User: A tryptophan sits in a loop at this site on the target, a DUF4174 domain-containing protein from Vibrio. How does this 86-residue minibinder meet it?

Target sequence: MRILIWVLSMTTMSVLASSKSDASFLHLSEMKWQYRILLIQDRHDYQQTLTNASAEIADRHLVWFLVSPSQVVSNLAGSVPEPLQQDVRQRLSDKPVVLIGKDGGTKMREERLSLPSIFSTIDSMPMRQAEMNSKLL

Starting binder sequence: QLDKEIDKLFDKIIKAVKKEYKNNPKAYKTLKVALKYFKKKLKKKDKKITKKIYDEIMSLFEKAKDKKSLEILLYVIMNKAFGGPV

A model of the two together, with the target as the first chain:
Amino acid sequence: MRILIWVLSMTTMSVLASSKSDASFLHLSEMKWQYRILLIQDRHDYQQTLTNASAEIADRHLVWFLVSPSQVVSNLAGSVPEPLQQDVRQRLSDKPVVLIGKDGGTKMREERLSLPSIFSTIDSMPMRQAEMNSKLL
Amino acid sequence: QLDKEIDKLFDKIIKAVKKEYKNNPKAYKTLKVALKYFKKKLKKKDKKITKKIYDEIMSLFEKAKDKKSLEILLYVIMNKAFGGPV
Repeated sequence: MRILIWVLSMTTMSVLASSKSDASFLHLSEMKWQYRILLIQDRHDYQQTLTNASAEIADRHLVWFLVSPSQVVSNLAGSVPEPLQQDVRQRLSDKPVVLIGKDGGTKMREERLSLPSIFSTIDSMPMRQAEMNSKLL
Repeated sequence: QLDKEIDKLFDKIIKAVKKEYKNNPKAYKTLKVALKYFKKKLKKKDKKITKKIYDEIMSLFEKAKDKKSLEILLYVIMNKAFGGPV
């Protein structure tokens, strides 16, 4: 029973499985090779836009952090640990939207959140193409 | 022949990644999938280009002694050798 639940979760809900284990993420560097990361300065109430796209976000192994003066919110379960909040605030540059690849490198910096643009950029990446190819195998 | 040598090299790289990421199975699975895909793409390139890329990867792998040098090799495979962001 327990093994079957985890197997199904891993095949259909990679974000949820990572949420339970991700309570231990203290730094962005610990997410390398597991997740793409989207950092967003919350200036336009983007949370509804992000939750409306949860399936597309999960399919791309994308973890988002929505940053305001008072808090950092994420699609990771639970609260974001203070060291991770600090990493997120430092990694946001002079642009309010930052996409980080699975290699930990910055892939986009933009003024406004555009999920179609983010998804198109991710889908052009060789590692994303490898992931999509393995689902067909 | 070159295809056989590529298989041997990538098998060694996957084993090294398995050892280095034994405590992070999600990262290992991601890297294994990527390495198998890029191996397949490498074999489909022009033979001279394939040989040049193979020699670079082999040289870097022979020098890979720790986690940092292994990650440099992975970066080269995914970004430099196969063109484009990861």

Model: That tryptophan is target W33, and binder Y21, T30, L31 and M78 pack against it. Next door, target K32 forms a salt bridge with binder E71. Binder helix 2 also lies along a target helix running from P126 to S134, while the binder's tail reaches target D103, K107, M125 and M127.

All structures and changes in binding here are predictions, not measurements. Mutations are always in the binder, and each step is compared with the reference, the best design so far.

User: What does V33K/Y37F do, in helix 2?

Model: It scores below the starting design. Binder V33 rests on target A130 and S134, whereas lysine only grazes S134. Binder Y37 spans target Q129, A130 and N133, but phenylalanine, lacking the hydroxyl, keeps just A130. The pose shifts too, so thinner coverage of the target helix is a plausible cause.

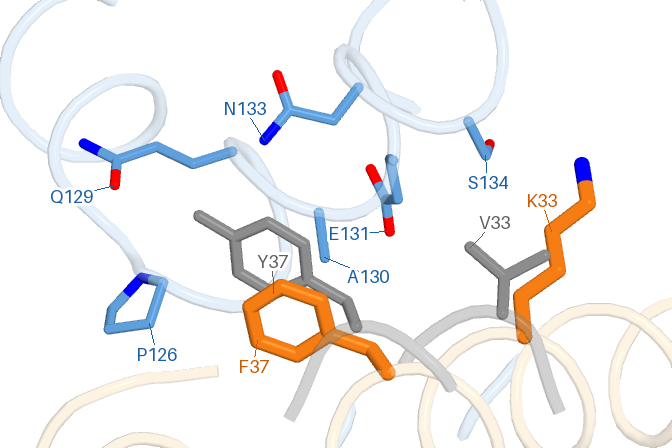
Y37F and V33K near target Q129, A130, N133 and S134, with old side chains gray, new ones orange and target residues blue. These views use one predicted model apiece and draw its polar contacts as dashes; only those that persist from model to model count as bonds in the text.

User: And Y21W/E71W?

Model: The pair is predicted to be very harmful. No reliable bound arrangement emerges, so there are no new contacts to read. Binder Y21 normally leans on target W33, and E71 pairs with target K32. Two bulky rings may crowd that loop, and tryptophan cannot supply the glutamate's charge.

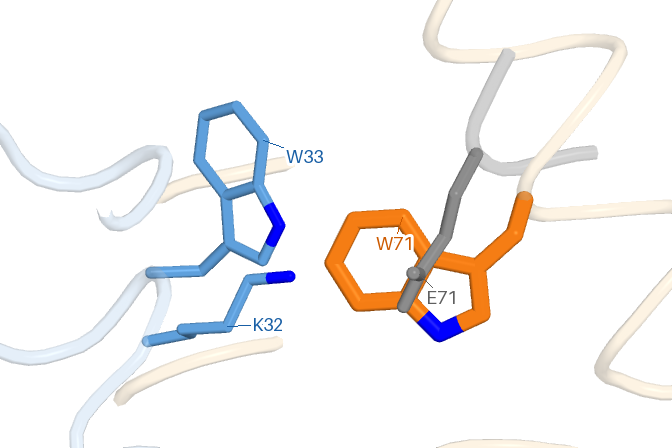
E71W beside target K32 and W33.

User: How about Y37W/E71S?

Model: This variant is predicted to bind more weakly. The tryptophan lies on target P126 and A130, giving up Q129 and N133. In helix 4, the short, neutral serine loses the salt bridge to target K32. Either loss could matter.

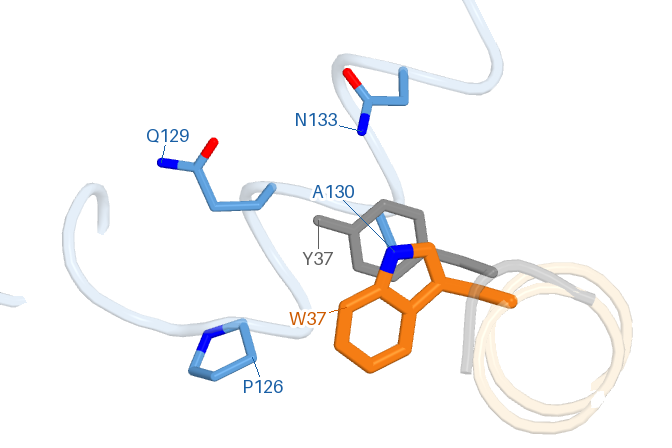
Y37W with target P126, Q129, A130 and N133.

User: What if the mutations are Y37F/I57L?

Model: They are computed to be unfavorable. Phenylalanine again keeps only target A130. Binder position 57, in helix 3, has no lasting target contact with either residue. That casts suspicion on the missing hydroxyl, which suits polar neighbors like target Q129 and N133, though the leucine could affect the binder's own fold.

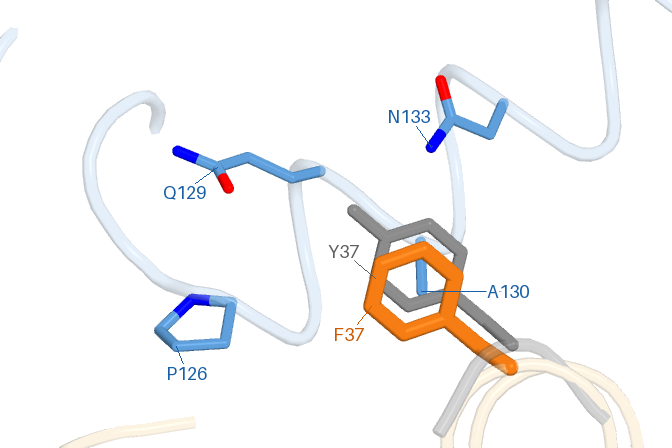
Y37F alongside target P126, Q129, A130 and N133.

User: What comes of Y37K/V86F?

Model: The design scores far below the reference, and its placement on the target becomes uncertain. Lysine replaces the ring covering target Q129, A130 and N133, while phenylalanine enlarges the terminal residue that touched target D103 and M127. Without a dependable pose, contacts cannot say which matters more.

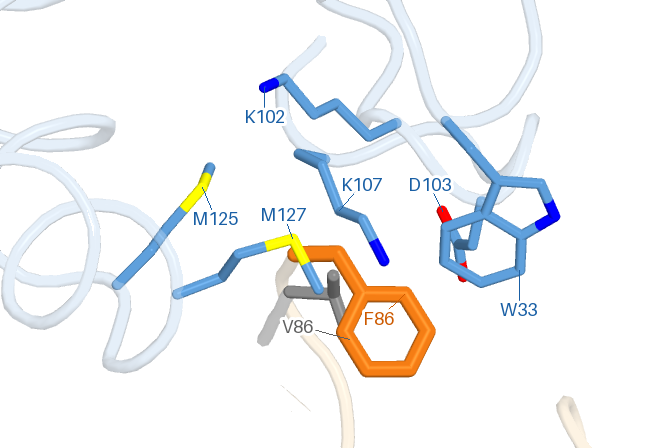
V86F among target W33, D103, K107 and M127.

User: And A34L/E71Q?

Model: Binding is predicted to be weaker. Binder A34, in helix 2, only brushes target M127 and A130, and leucine makes fuller contact with M127. Glutamine, however, has no charge to pair with target K32, and binder Y21 loses target W33. The added packing apparently does not cover those losses.

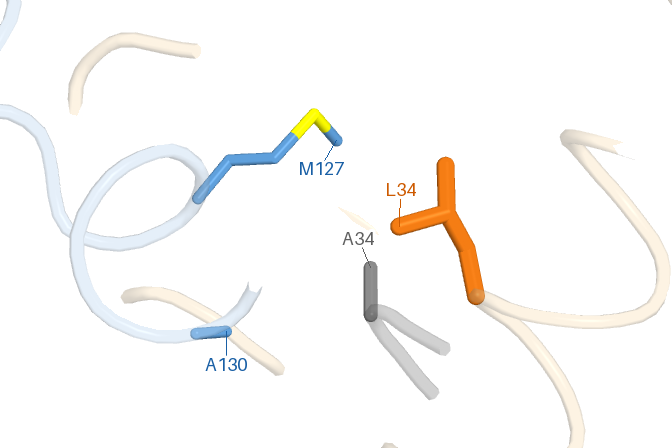
A34L next to target M127 and A130.

User: What happens with T30N/Y75I?

Model: It is predicted to bind much more tightly and becomes the reference. In helix 2, N30 keeps the threonine's hydrogen bond to the backbone of target W33 but sheds its packing on W33, K102 and M127. In helix 4, Y75 hardly reached target D103, whereas I75 packs on W33. Binder Y21 and E71 also gain hydrogen bonds to W33. A better enclosed tryptophan may explain the gain, though neither mutation can be credited alone.

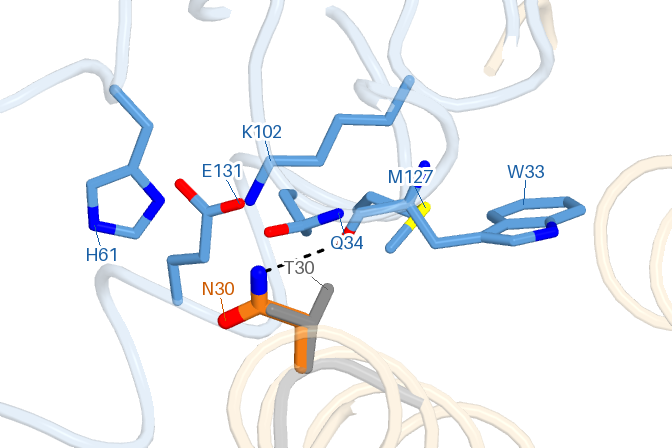
T30N with target W33, Q34, K102 and M127.

User: On that background, what does V33I/V86P do?

Model: The pair is computed to be favorable and is carried forward. Binder I33 sits on target A130, as valine did. Binder V86 has no persistent contact in the reference, but proline settles against target W33, D103 and M127. Its rigid ring may steady the tail, although the isoleucine could contribute too.

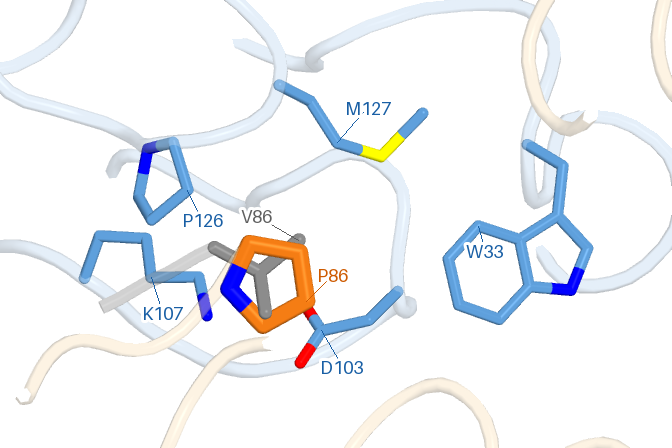
V86P near target W33, D103 and M127.

User: How does Y37L/G84E fare?

Model: It scores below the new reference. Leucine holds target A130 but lets go of Q129 and N133. In the binder's tail, glutamate skims target P126 just as glycine did, adding a charge with no evident partner.

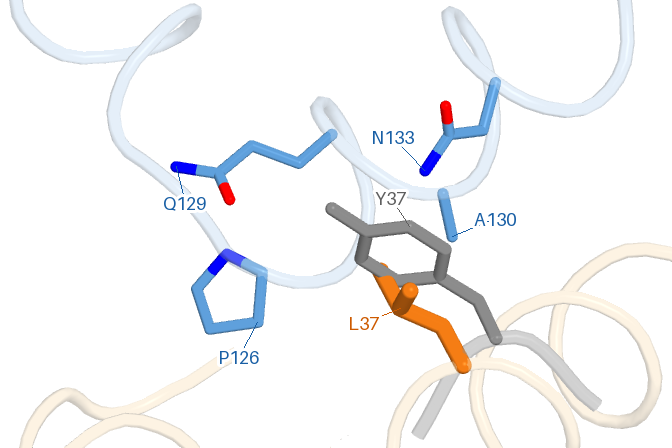
Y37L facing target P126, Q129, A130 and N133.

User: And A34F/I57V?

Model: This is predicted to be harmless, with no clear gain, so the reference stays. Binder F34 extends the alanine's contact with target M127 to P126 and A130, and V57 remains off the interface. Meanwhile binder P86 loses target D103 and M127, so the changes may cancel.

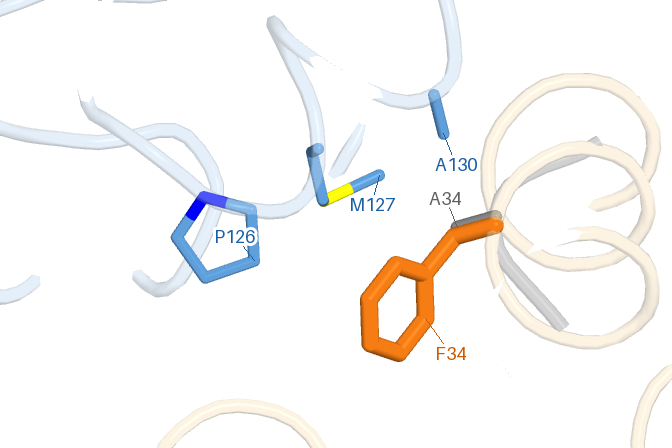
A34F with target P126, M127 and A130.

User: What about L31D/E71D?

Model: These mutations are computed to be strongly unfavorable. Binder D31 trades hydrophobic packing on target W33 for a hydrogen bond. The shorter D71 keeps the salt bridge to target K32 but loses both its hydrogen bond and its packing with W33. The pose moves, and binder Y21 leaves W33 as well. The salt bridge seems insufficient once the ring loses its nonpolar surroundings.

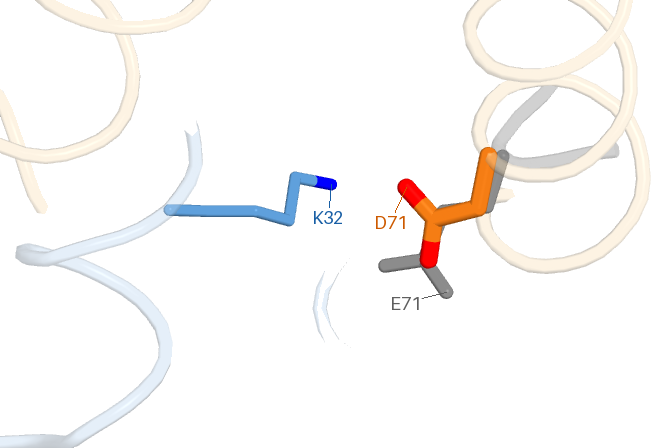
E71D and target K32, with the old binder laid onto the new pose.

User: What is the result of F38Y/I75E?

Model: It is predicted to be harmful, despite new polar contacts. In helix 2, Y38 stays on target P126 and adds a hydrogen bond to the backbone of M127. Binder I75, which in this reference lies on target D103, gives way to a glutamate that pairs with K32 and touches W33. But binder E71 loses its hold on W33, so the two acids may compete.

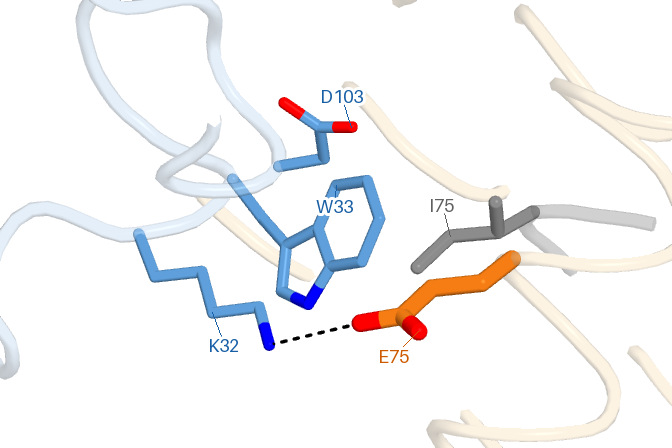
I75E among target K32, W33 and D103.

User: And A34P/I75P?

Model: The variant is predicted to bind more weakly. Binder P34 still touches target M127, and P75 touches W33 and D103. Yet binder E71 loses its salt bridge and hydrogen bond, and Y37 slips off target Q129. Proline lacks the backbone NH that a helix relies on, so distortion of helices 2 and 4 is a likely cause.

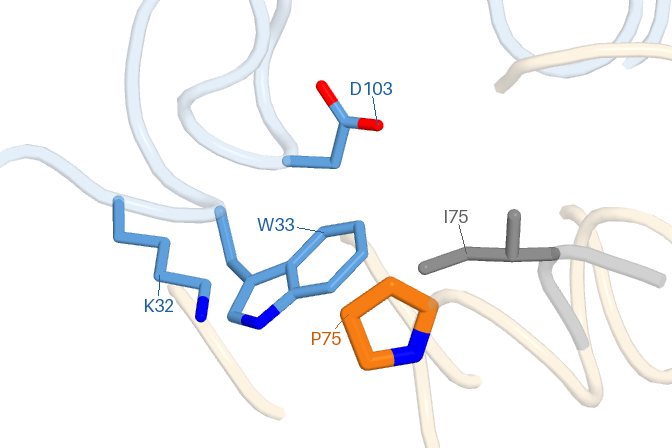
I75P beside target K32, W33 and D103.

User: What does I33S/P86V give?

Model: It scores below the reference. The small, polar S33 abandons target A130 and only just reaches S134. Binder V86 makes glancing contacts around target D103, K107, M125 and P126, replacing the proline's packing on W33, D103 and M127. Both positions lose nonpolar contact, which probably accounts for the drop.

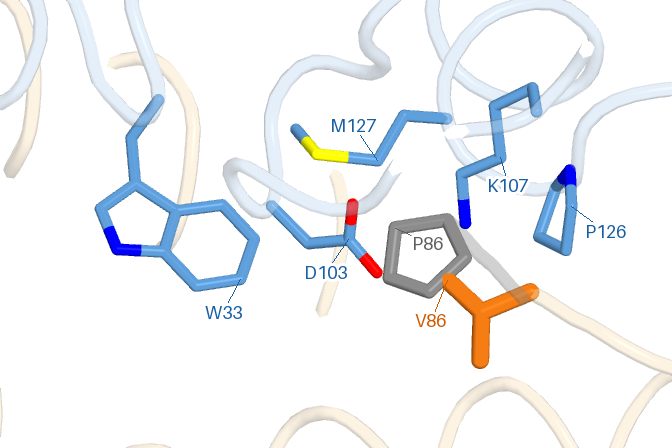
P86V with target W33, D103, K107, P126 and M127.

User: How about I75L/P85I?

Model: It scores about level with the reference and is not kept. Leucine rests on target D103 just as isoleucine does. Binder P85 was only brushing target K107 and P126, so I85 gives up little by losing touch. Binder P86 again loses target D103 and M127, suggesting those contacts are not essential.

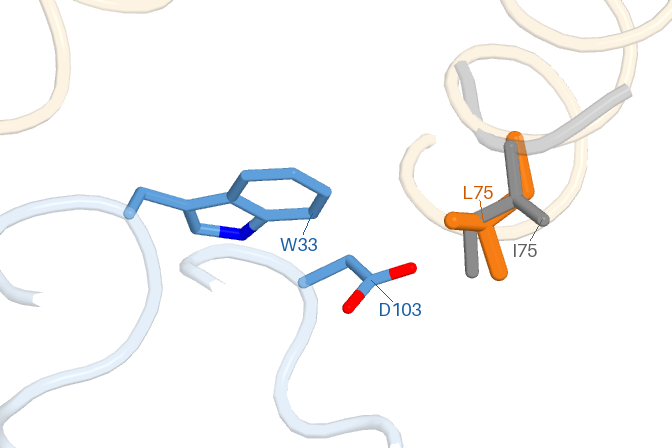
I75L near target W33 and D103.

User: And K26G/Y37T?

Model: The combination is computed to be unfavorable. Binder K26, early in helix 2, packs against target Q34 and hydrogen bonds to Y35, while glycine leaves only a faint touch on Q34. Binder T37 reaches target A130 alone. Contact thins at both positions, and glycine may also loosen the helix.

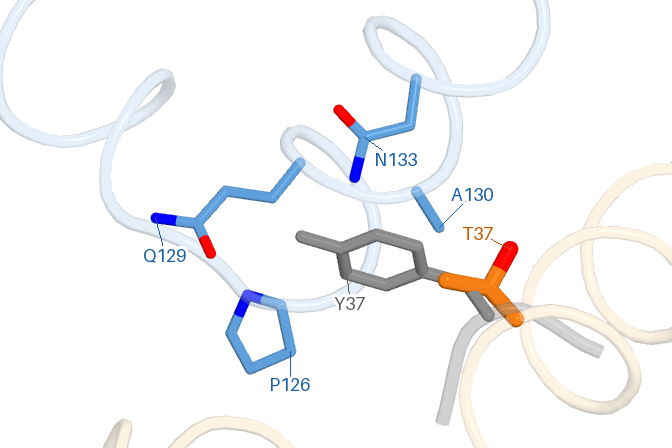
Y37T opposite target P126, Q129, A130 and N133.

User: What follows from L31I/F38M?

Model: This is predicted to be helpful, and the design takes over as the reference. Binder I31 keeps target W33, and M38 keeps target P126. The new contacts appear in helix 4, where binder L74 meets W33 and M78 meets P126. Reshaping two hydrophobic side chains may let that helix sit closer, but their separate effects are unknown.

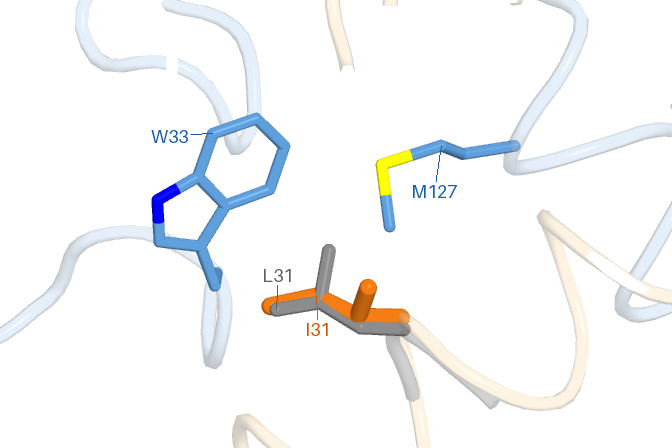
L31I with target W33 and M127.

User: What about G84W/P86A?

Model: Weaker binding is predicted. Binder W84 spreads over target S124, M125 and P126, where glycine hardly touched P126. But A86 loses the proline's contacts with target W33, D103 and M127. The new surface may not repay that loss, or the tail may need glycine's flexibility.

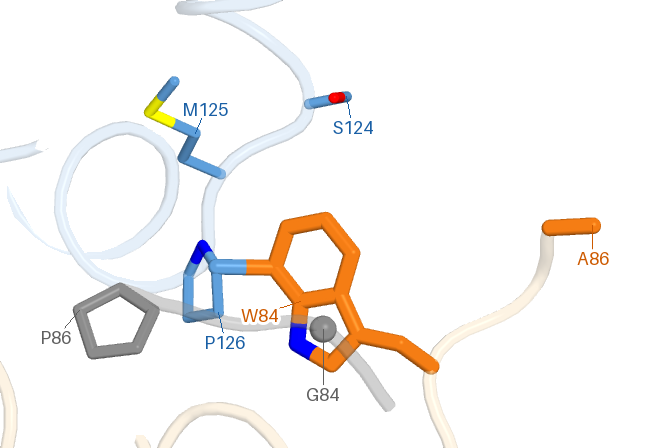
P86A and G84W near target S124, M125 and P126, with the old binder laid onto the new pose.

User: Which design is best overall?

Model: The one carrying T30N/L31I/V33I/F38M/Y75I/V86P. It is predicted to bind far more tightly than the start, and its interface is modelled with confidence.

Final binder sequence: QLDKEIDKLFDKIIKAVKKEYKNNPKAYKNIKIALKYMKKKLKKKDKKITKKIYDEIMSLFEKAKDKKSLEILLIVIMNKAFGGPP

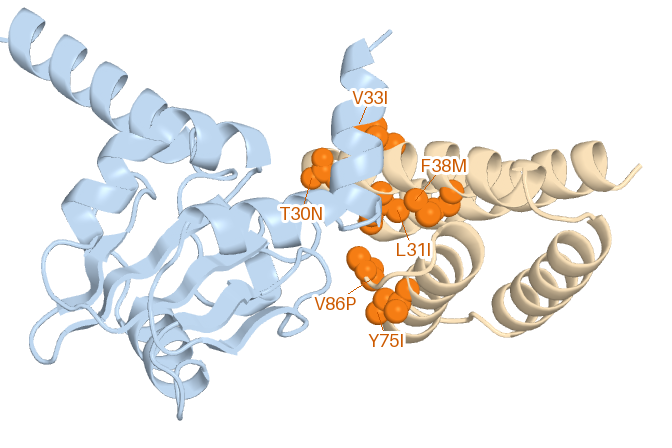
The whole final complex, with the target pale blue, the binder pale orange and side chains that differ from the start as orange spheres.

User: So what does this target want from a binder?

Model: Above all, the predictions favor enclosing target W33. Binder A27, I31, L74 and P86 supply nonpolar surface, Y21 and E71 both pack and hydrogen bond, and N30 bonds to its backbone. Glutamate suits binder position 71, apparently because it reaches both target K32 and W33. Nearby, binder K26 engages target Q34 and Y35, and isoleucine or leucine fits position 75, against target D103.

Along the target helix, they favor tyrosine at binder position 37, the only residue tried there that spans Q129, A130 and N133. Hydrophobic side chains suit the rest: binder I33 on target A130, A34 on M127, and M38, M78 and F82 around P126.

They disfavor designs that replace binder Y37 or E71, put acids at 31 or 75, put lysine or serine at 33, or introduce prolines within the contacting helices. Extra bulk alone is no dependable gain. Because the mutations come in pairs, these preferences are inferences, firmest where the pattern repeats, as at binder positions 37 and 71.